Designing a nanobody against a BRO1 domain-containing protein

The binder covers a largely helical surface, bordered by loops, on a BRO1 domain-containing protein from Heracleum sosnowskyi. Nothing here is measured: all structures and effects on binding are a model's predictions.

Target sequence: MLLHLRSSSQHVRTDSEEATAPSNVASLNEHTEINWHHVQFKTTLFLAEACGRYAAQLYDKKEFGEEIAWLKKGIDALHEARKSFSKGTAHQILDAFNTSESNLKYKLERAMKENDQVYRMRVPDKEMDFPESFLALEGH

Starting nanobody: QVQLQESGGGLVQAGGSLRLSCVASGRSSRLLQVVWFRQAPGKERKFVAAIQGSITDYAESVKGRFTISRDNAKNTVHLQMNSLKPEDTAVYYCHSLLLSTLLPYWGKGTQVTVSS

Predicted structure:
């Protein structure tokens, strides 16, 4: 999940940070007993945030319908993943989901208002892929 | 819509091998994470193996016997199961996030039965 972030962080880290572990993999203590549900939640969070970043690029390109669609996609991903939350789900993950969802909903509300009042562009409802170059998720 | 499909289950004698596969039906969407779980009758689902990018992980009970791998050209994840034991008898499920939807999906499961 965080191989990209891990590689980027370690590239800039000092020796003292390496000695204290790159705890940006971040949960190394938690990874000694890997909970793959938590790994999947962190991946979903990363992808939802990527939806927000990609939507901002679409706004800059005046692709206002696509902007809305990508914001909805990120929100839907967070919402669906919440259905799998349990008492054992880490509080930090729950808080990150709440923050990400609130940020995306705020952006969506603005985008929909502008589109309804000004642009009137069609909002795609088809599934869409990120451009491959936009995501470095899998750490090639 | 999108469905994960497991295949490769069946009946095998102890010591034998099976190779399970997991694909997404109806599209060429990339499987981002794949986790195999198994469920014996009357038991909860238990983790078996996972792959994300180049990182793999295994339950202790299957280490050295099972190998998870990814065929990017076919967008398929495999679970090679060697030296099978009766304790490996279960329905095996794949669970994955798909790039096209950013949503998690479960397959319907494939039965693996290991006779002694």
């Amino acid at each position: 999940m965080l191989l990209h972030l891990r590689s980027s962080s370690q590239h800039v880290r000092t020796d003292s940070e390496e000695a204290t572990a790159p705890s940006n993999v971040a949960s190394l203590n938690e990874h000694t007993e890997i909970n793959w549900h938590h790994v999947q939640f962190k991946t979903t969070l990363f992808l939802a945030e990527a939806c927000g970043r990609y939507a901002a690029q679409l706004y800059d390109k005046k692709e206002f319908g696509e902007e809305i669609a990508w914001l909805k996609k990120g929100i839907d991903a967070l919402h669906e993943a919440r259905k799998s939350f349990s008492k054992g789900t880490a509080h930090q993950i729950l808080d990150a989901f709440n923050t990400s969802e609130s940020n995306l909903k705020y952006k969506l509300e603005r985008a929909m208002k502008e589109n309804d009042q000004v642009y009137r562009m069609r909002v795609p409802d088809k599934e869409m892929d990120f451009p491959e170059s936009f995501l470095a998720l899998e750490g090639h | 819509q999108v469905q994960l499909q497991e295949s490769g289950g069946g009946l095998v004698q102890a010591g034998g091998s099976l190779r399970l596969s997991c694909v997404a039906s109806g599209r060429s969407s990339r499987l981002l994470q794949v986790v195999w779980f198994r469920q014996a009758p009357g038991k909860e689902r238990k983790f078996v193996a996972a792959i994300q990018g180049s990182i793999t992980d295994y339950a202790e009970s299957v280490k050295g016997r099972f190998t998870i791998s990814r065929d990017n050209a076919k967008n398929t994840v495999h679970l090679q199961m060697n030296s099978l034991k009766p304790e490996d008898t279960a329905v095996y499920y794949c669970h994955s996030l798909l790039l096209s939807t950013l949503l998690p999906y479960w397959g319907k499961g494939t039965q693996v039965t290991v006779s002694s």

Numbering runs sequentially along each chain, not by an antibody scheme. Every replacement is in the binder, and each round starts from the best design so far and is compared with it.

Q: Binder D57, in CDR2, packs against target W36 and hydrogen bonds to it. Does D57->V leave predicted binding better or worse?

A: Neither; it looks about equal, and D57 stays. The binder shifts, and valine only grazes target T32. The contacts don't explain why leaving W36 costs so little.

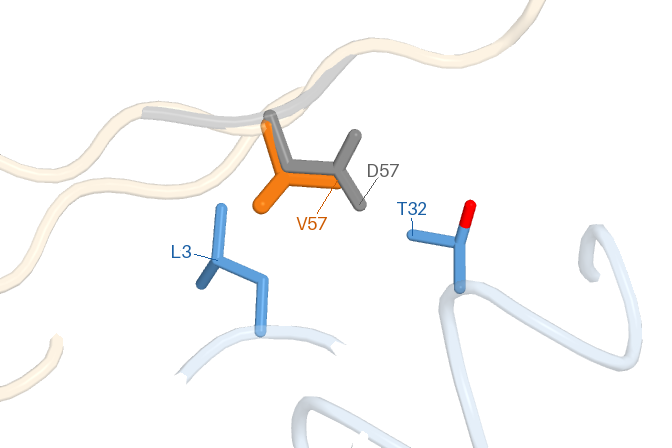
D57->V near target L3 and T32, with the old binder laid onto the new pose; the old side chain is gray, the new one orange and target residues blue. Here and below, any dashes link polar atoms that lie close in one sampled model; the text follows the consensus of the predictions, so the two can differ.

Q: In CDR3, P104 rests against target E80. Could P104->T weaken the interaction?

A: Unlikely; the model expects it to strengthen, and T104 is kept. Threonine packs against target Q40, and binder Q52 reaches target W36. Removing proline's rigid ring may let the loop settle more comfortably.

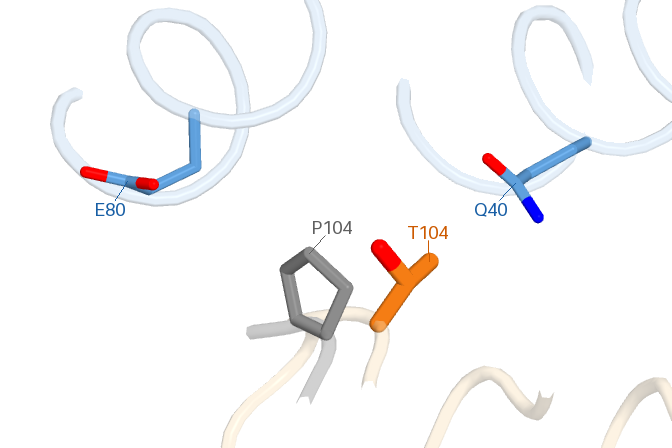
P104->T with target Q40 and E80.

Q: Q33 in CDR1 touches target W36 and Q40, hydrogen bonding to the latter, while A50 in CDR2 touches W36. What's the likely effect of Q33->R with A50->I?

A: A large predicted loss, with no reliable placement of the binder. Both side chains grow and may crowd target W36, but neither can be blamed individually.

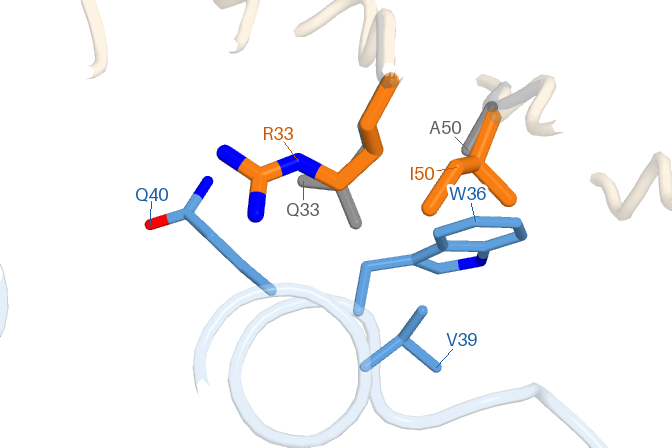
Q33->R and A50->I laid onto the earlier pose, near target W36, V39 and Q40.

Q: Y58 in CDR2 has no lasting target contact, while L102 in CDR3 nestles among target L47, K73, A77 and F130. Is binding better or worse with Y58->K and L102->D?

A: Far worse by prediction, and the model cannot settle on a pose. Burying aspartate's charge in a mostly greasy pocket is plausibly costly, though this pair doesn't separate the two effects.

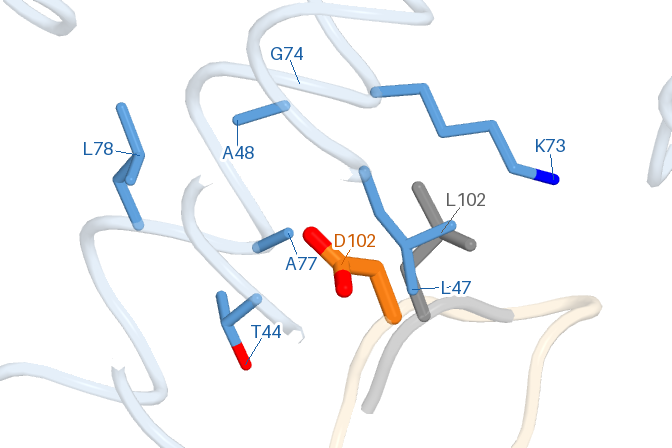
L102->D laid onto the earlier pose, among target L47, K73 and A77.

Q: R27 in CDR1 makes no consistent target contact in the best design so far. Could R27->D weaken the interaction?

A: Yes, the predicted weakening is large. Aspartate lands near target E127, the binder moves, and its Q52 loses a hydrogen bond to target T43. Repulsion between like charges is the probable cause.

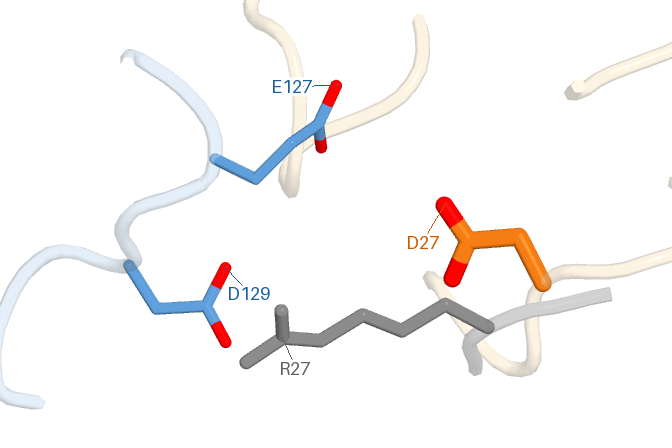
R27->D beside target E127 and D129.

Q: D57 holds target W36, while its neighbor Y58 has no regular partner. What's the likely effect of D57->E with Y58->W?

A: A predicted loss. Glutamate merely brushes target S7 and Q10, and tryptophan finds no steady partner. The binder shifts to touch target L3 and H4, while its T104 leaves target Q40. The new contacts apparently don't repay those lost, though either replacement could be responsible.

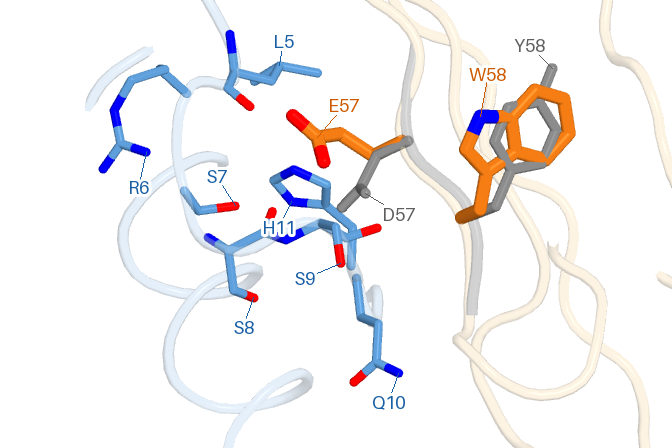
D57->E and Y58->W near target S7 and Q10, with the old binder laid onto the new pose.

Q: H95, at the base of CDR3, lightly touches target Q40. With H95->Y, is the binder expected to hold the target more tightly or less?

A: Much less tightly, the model predicts. Tyrosine packs against Q40 and hydrogen bonds to it, but binder T104 loses that same partner, and binder Q52 loses its bond to target T43. The larger ring may win its contact at the expense of others.

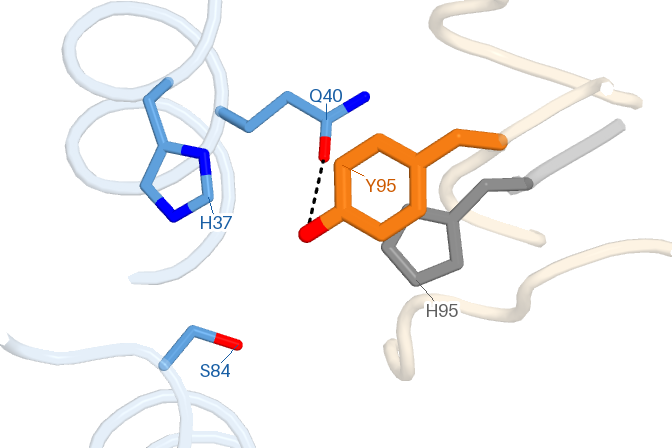
H95->Y with target H37, Q40 and S84.

Q: Q52 in CDR2 leans on target W36 and hydrogen bonds to target T43. Could Q52->R weaken the interaction?

A: Yes, weaker binding is predicted. Arginine retains both contacts and reaches target L3, but the pose changes and binder Q33 stops packing against target Q40. Despite gains elsewhere, the longer, charged side chain may disturb the fit.

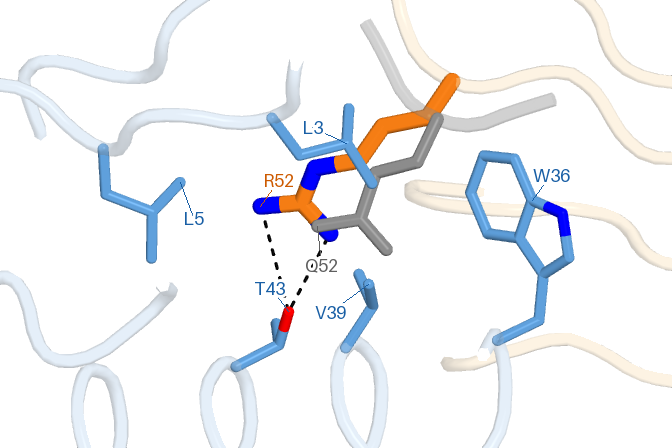
Q52->R with target L3, W36 and T43.

Q: L102 sits among target L47, K73, A77 and F130. What's the likely effect of L102->I?

A: A predicted gain, so I102 joins T104 in the best design so far. Isoleucine trades target F130 for T44 and keeps the other contacts, while binder L99 meets target L47. Branching nearer the backbone seems to suit this pocket while preserving its nonpolar character.

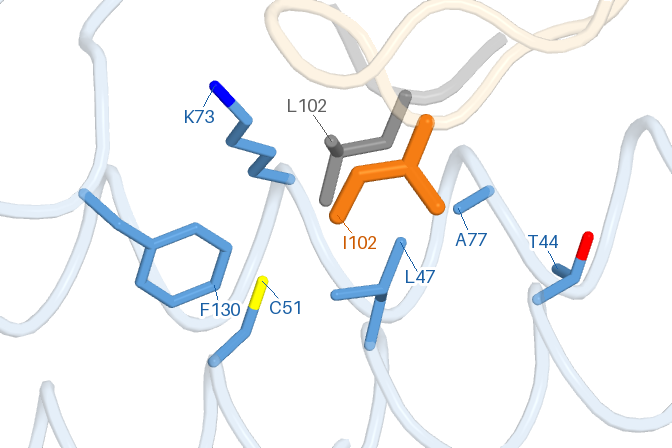
L102->I among target T44, L47, K73, A77 and F130.

Q: Q52 still contacts target W36 and T43. With I102 in place, does Q52->R leave binding better or worse?

A: Far worse in the model. Arginine keeps those partners and adds target L3 and V39, but the binder shifts and its I102 loses target T44. Again, making room for arginine seems to cost a contact elsewhere.

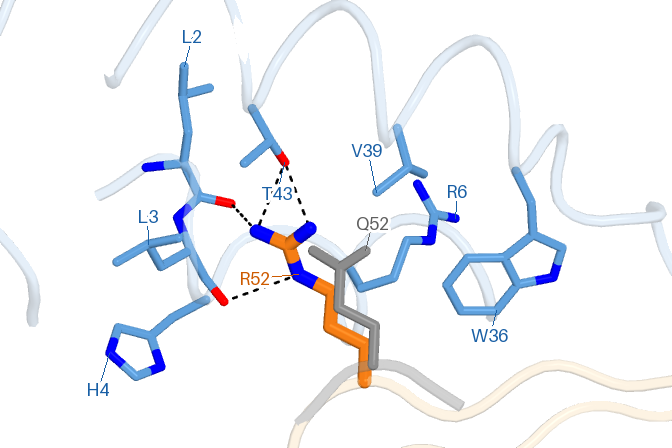
Q52->R with target L3, W36, V39 and T43.

Q: D57 retains its packing and hydrogen bond with target W36. Could D57->T weaken the interaction?

A: Yes, and the computed drop is large. Threonine has no stable contact, binder Q52 leaves target W36, and binder Q33 loses hydrogen bonds to target Q40 and the W36 backbone. A new salt bridge from binder R45 to target E33 doesn't rescue it. Since valine was tolerated in the starting design, this wider disruption may matter more than losing aspartate itself.

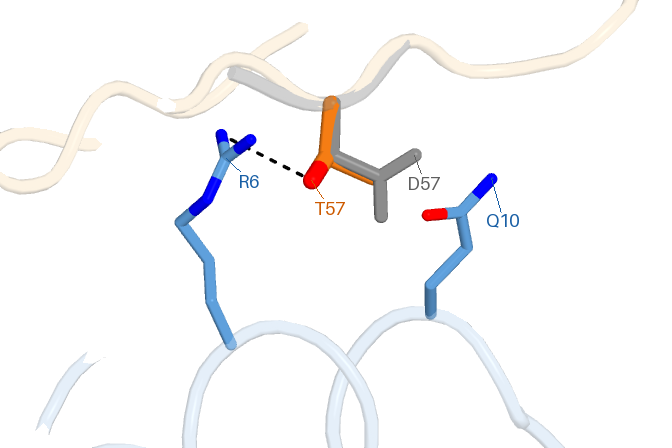
D57->T near target R6 and Q10, with the old binder laid onto the new pose.

Q: V35 in CDR1 has no steady contact in the best design so far, and L103 in CDR3 lies against target E80. What's the likely effect of V35->I with L103->R?

A: A gain in predicted binding, and both are carried forward. Isoleucine reaches target W36, while arginine still rests against target E80 and forms salt bridges with it and D76. Either fuller packing or complementary charge could help; this round cannot tell which.

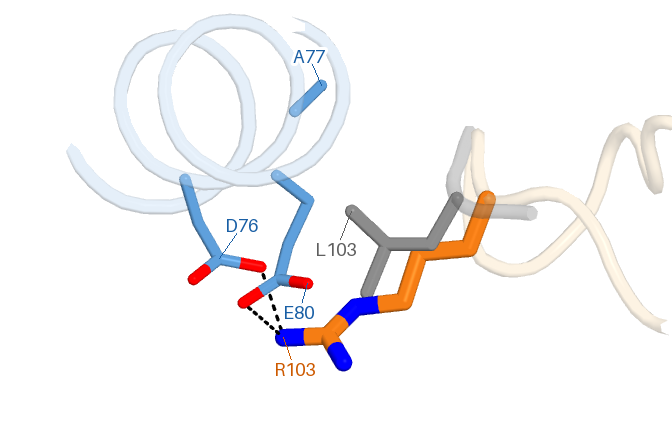
L103->R with target D76, A77 and E80.

Q: R103 now pairs with target D76 and E80. Is binding better or worse after R103->Y?

A: Neither; the prediction is about level, and R103 stays. Tyrosine lies across target A77 and E80, and binder H95 gains a hydrogen bond to target Q40. These contacts may offset the lost salt bridges, so positive charge appears optional here.

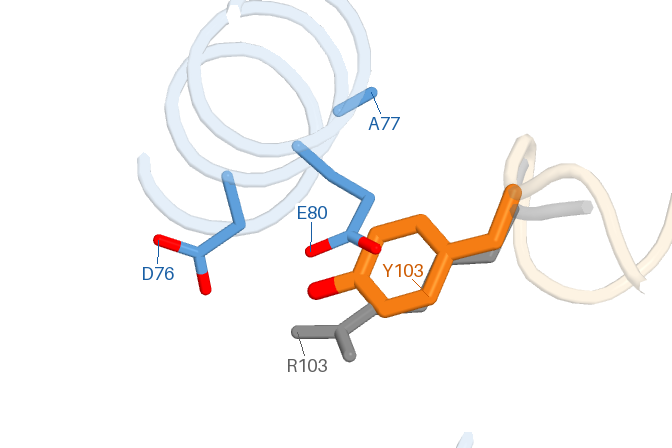
R103->Y with target D76, A77 and E80.

Q: I55 in CDR2 packs against target W36, and R103 bridges to target D76 and E80. Could I55->S with R103->K weaken the interaction?

A: Yes, a loss is predicted. Serine hardly reaches W36, and binder I35 loses it too. Lysine keeps the salt bridge to target D76 but only packs against E80. Thinner cover on the tryptophan could be the cause, though the replacements are confounded here.

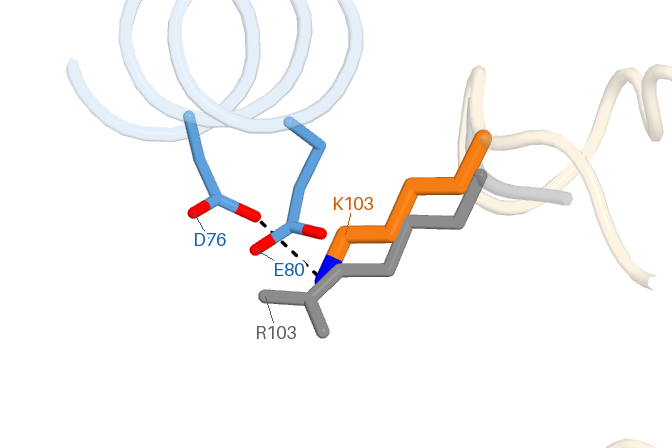
R103->K, from the paired replacement, with target D76 and E80.

Q: Starting again from R103 and its salt bridges to target D76 and E80, what's the likely effect of R103->K alone?

A: No real predicted change, so R103 remains. Lysine again bridges to D76 and leans against E80, which seems sufficient. That points to I55->S as the likely source of the previous round's loss.

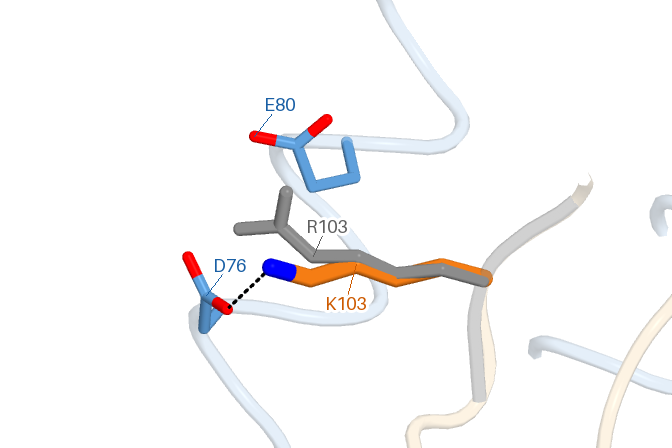
R103->K alone, with target D76 and E80.

Q: I102 contacts target T44, L47, K73 and A77. Does the reversal I102->L leave binding better or worse?

A: Worse by prediction, so I102 stays. Leucine gives up target T44, and binder L99 comes off target L47. This mirrors the earlier gain and suggests that shape matters even between side chains of equal size.

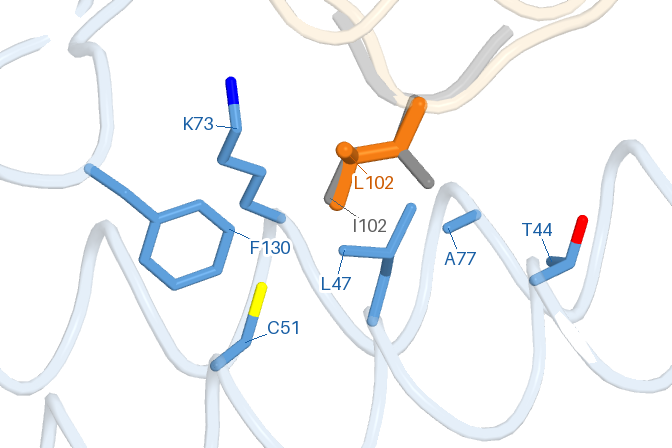
I102->L among target T44, L47, K73 and A77.

Q: S100 in CDR3 hydrogen bonds through its backbone to target K73. Could S100->T weaken the interaction?

A: Unlikely; modelled binding stays similar, and S100 is retained. Threonine preserves the backbone bond, touches target E127 and hydrogen bonds to target D129. Binder R30 gains a salt bridge to target E132 while binder R27 loses one to target E127, so the changes may cancel.

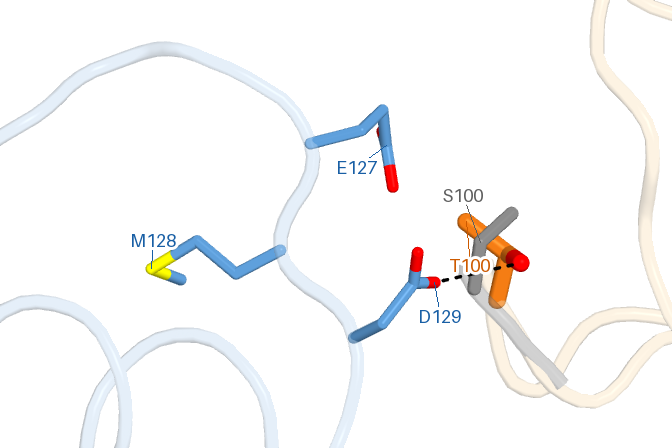
S100->T beside target E127, M128 and D129.

Q: I35 packs against target W36. What's the likely effect of I35->V?

A: Little change in the prediction, and I35 stays. Valine only skims W36, so this contact seems to add little. The earlier gain from V35->I with L103->R therefore probably came mostly from arginine.

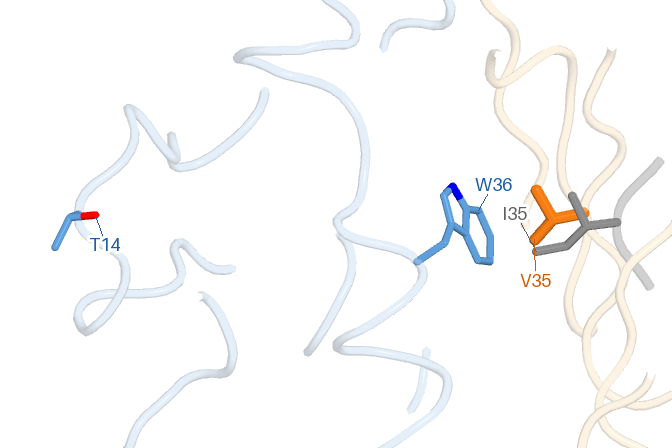
I35->V with target T14 and W36.

The best design overall carries V35->I, L102->I, L103->R and P104->T. It is predicted to bind far better than the starting nanobody, and the model is confident in its interface.

Final nanobody: QVQLQESGGGLVQAGGSLRLSCVASGRSSRLLQVIWFRQAPGKERKFVAAIQGSITDYAESVKGRFTISRDNAKNTVHLQMNSLKPEDTAVYYCHSLLLSTIRTYWGKGTQVTVSS

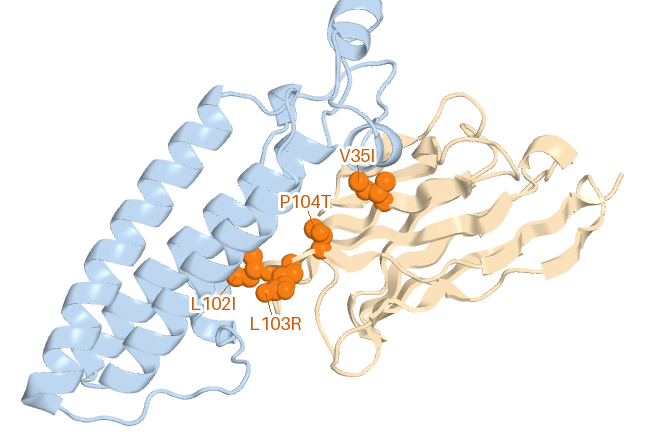
The final complex, with the target pale blue, the binder pale orange and side chains that differ from the start as orange spheres.

The predictions favor a binder that surrounds target W36, here using Q33, I35, F47, A50, Q52, I55 and D57. They favor nonpolar bulk at binder position 55, with isoleucine or valine at 35. Glutamine at 52 keeps a hydrogen bond to target T43, and aspartate is the safest choice tried at 57.

In CDR3, the model prefers isoleucine to leucine at 102, against target T44, L47, K73 and A77, and threonine to proline at 104, beside target Q40. Position 103, facing target D76 and E80, does about equally well with arginine, lysine or tyrosine. Serine and threonine at 100 both preserve the backbone bond to target K73.

The predictions argue against negative charge at binder position 27, near target E127 and D129, and against arginine at 52, threonine at 57 and tyrosine at 95. Enlarging 33 and 50 or putting aspartate at 102 also looks risky, though these were tried only in paired replacements. Throughout, a new contact is worth judging by what it displaces elsewhere.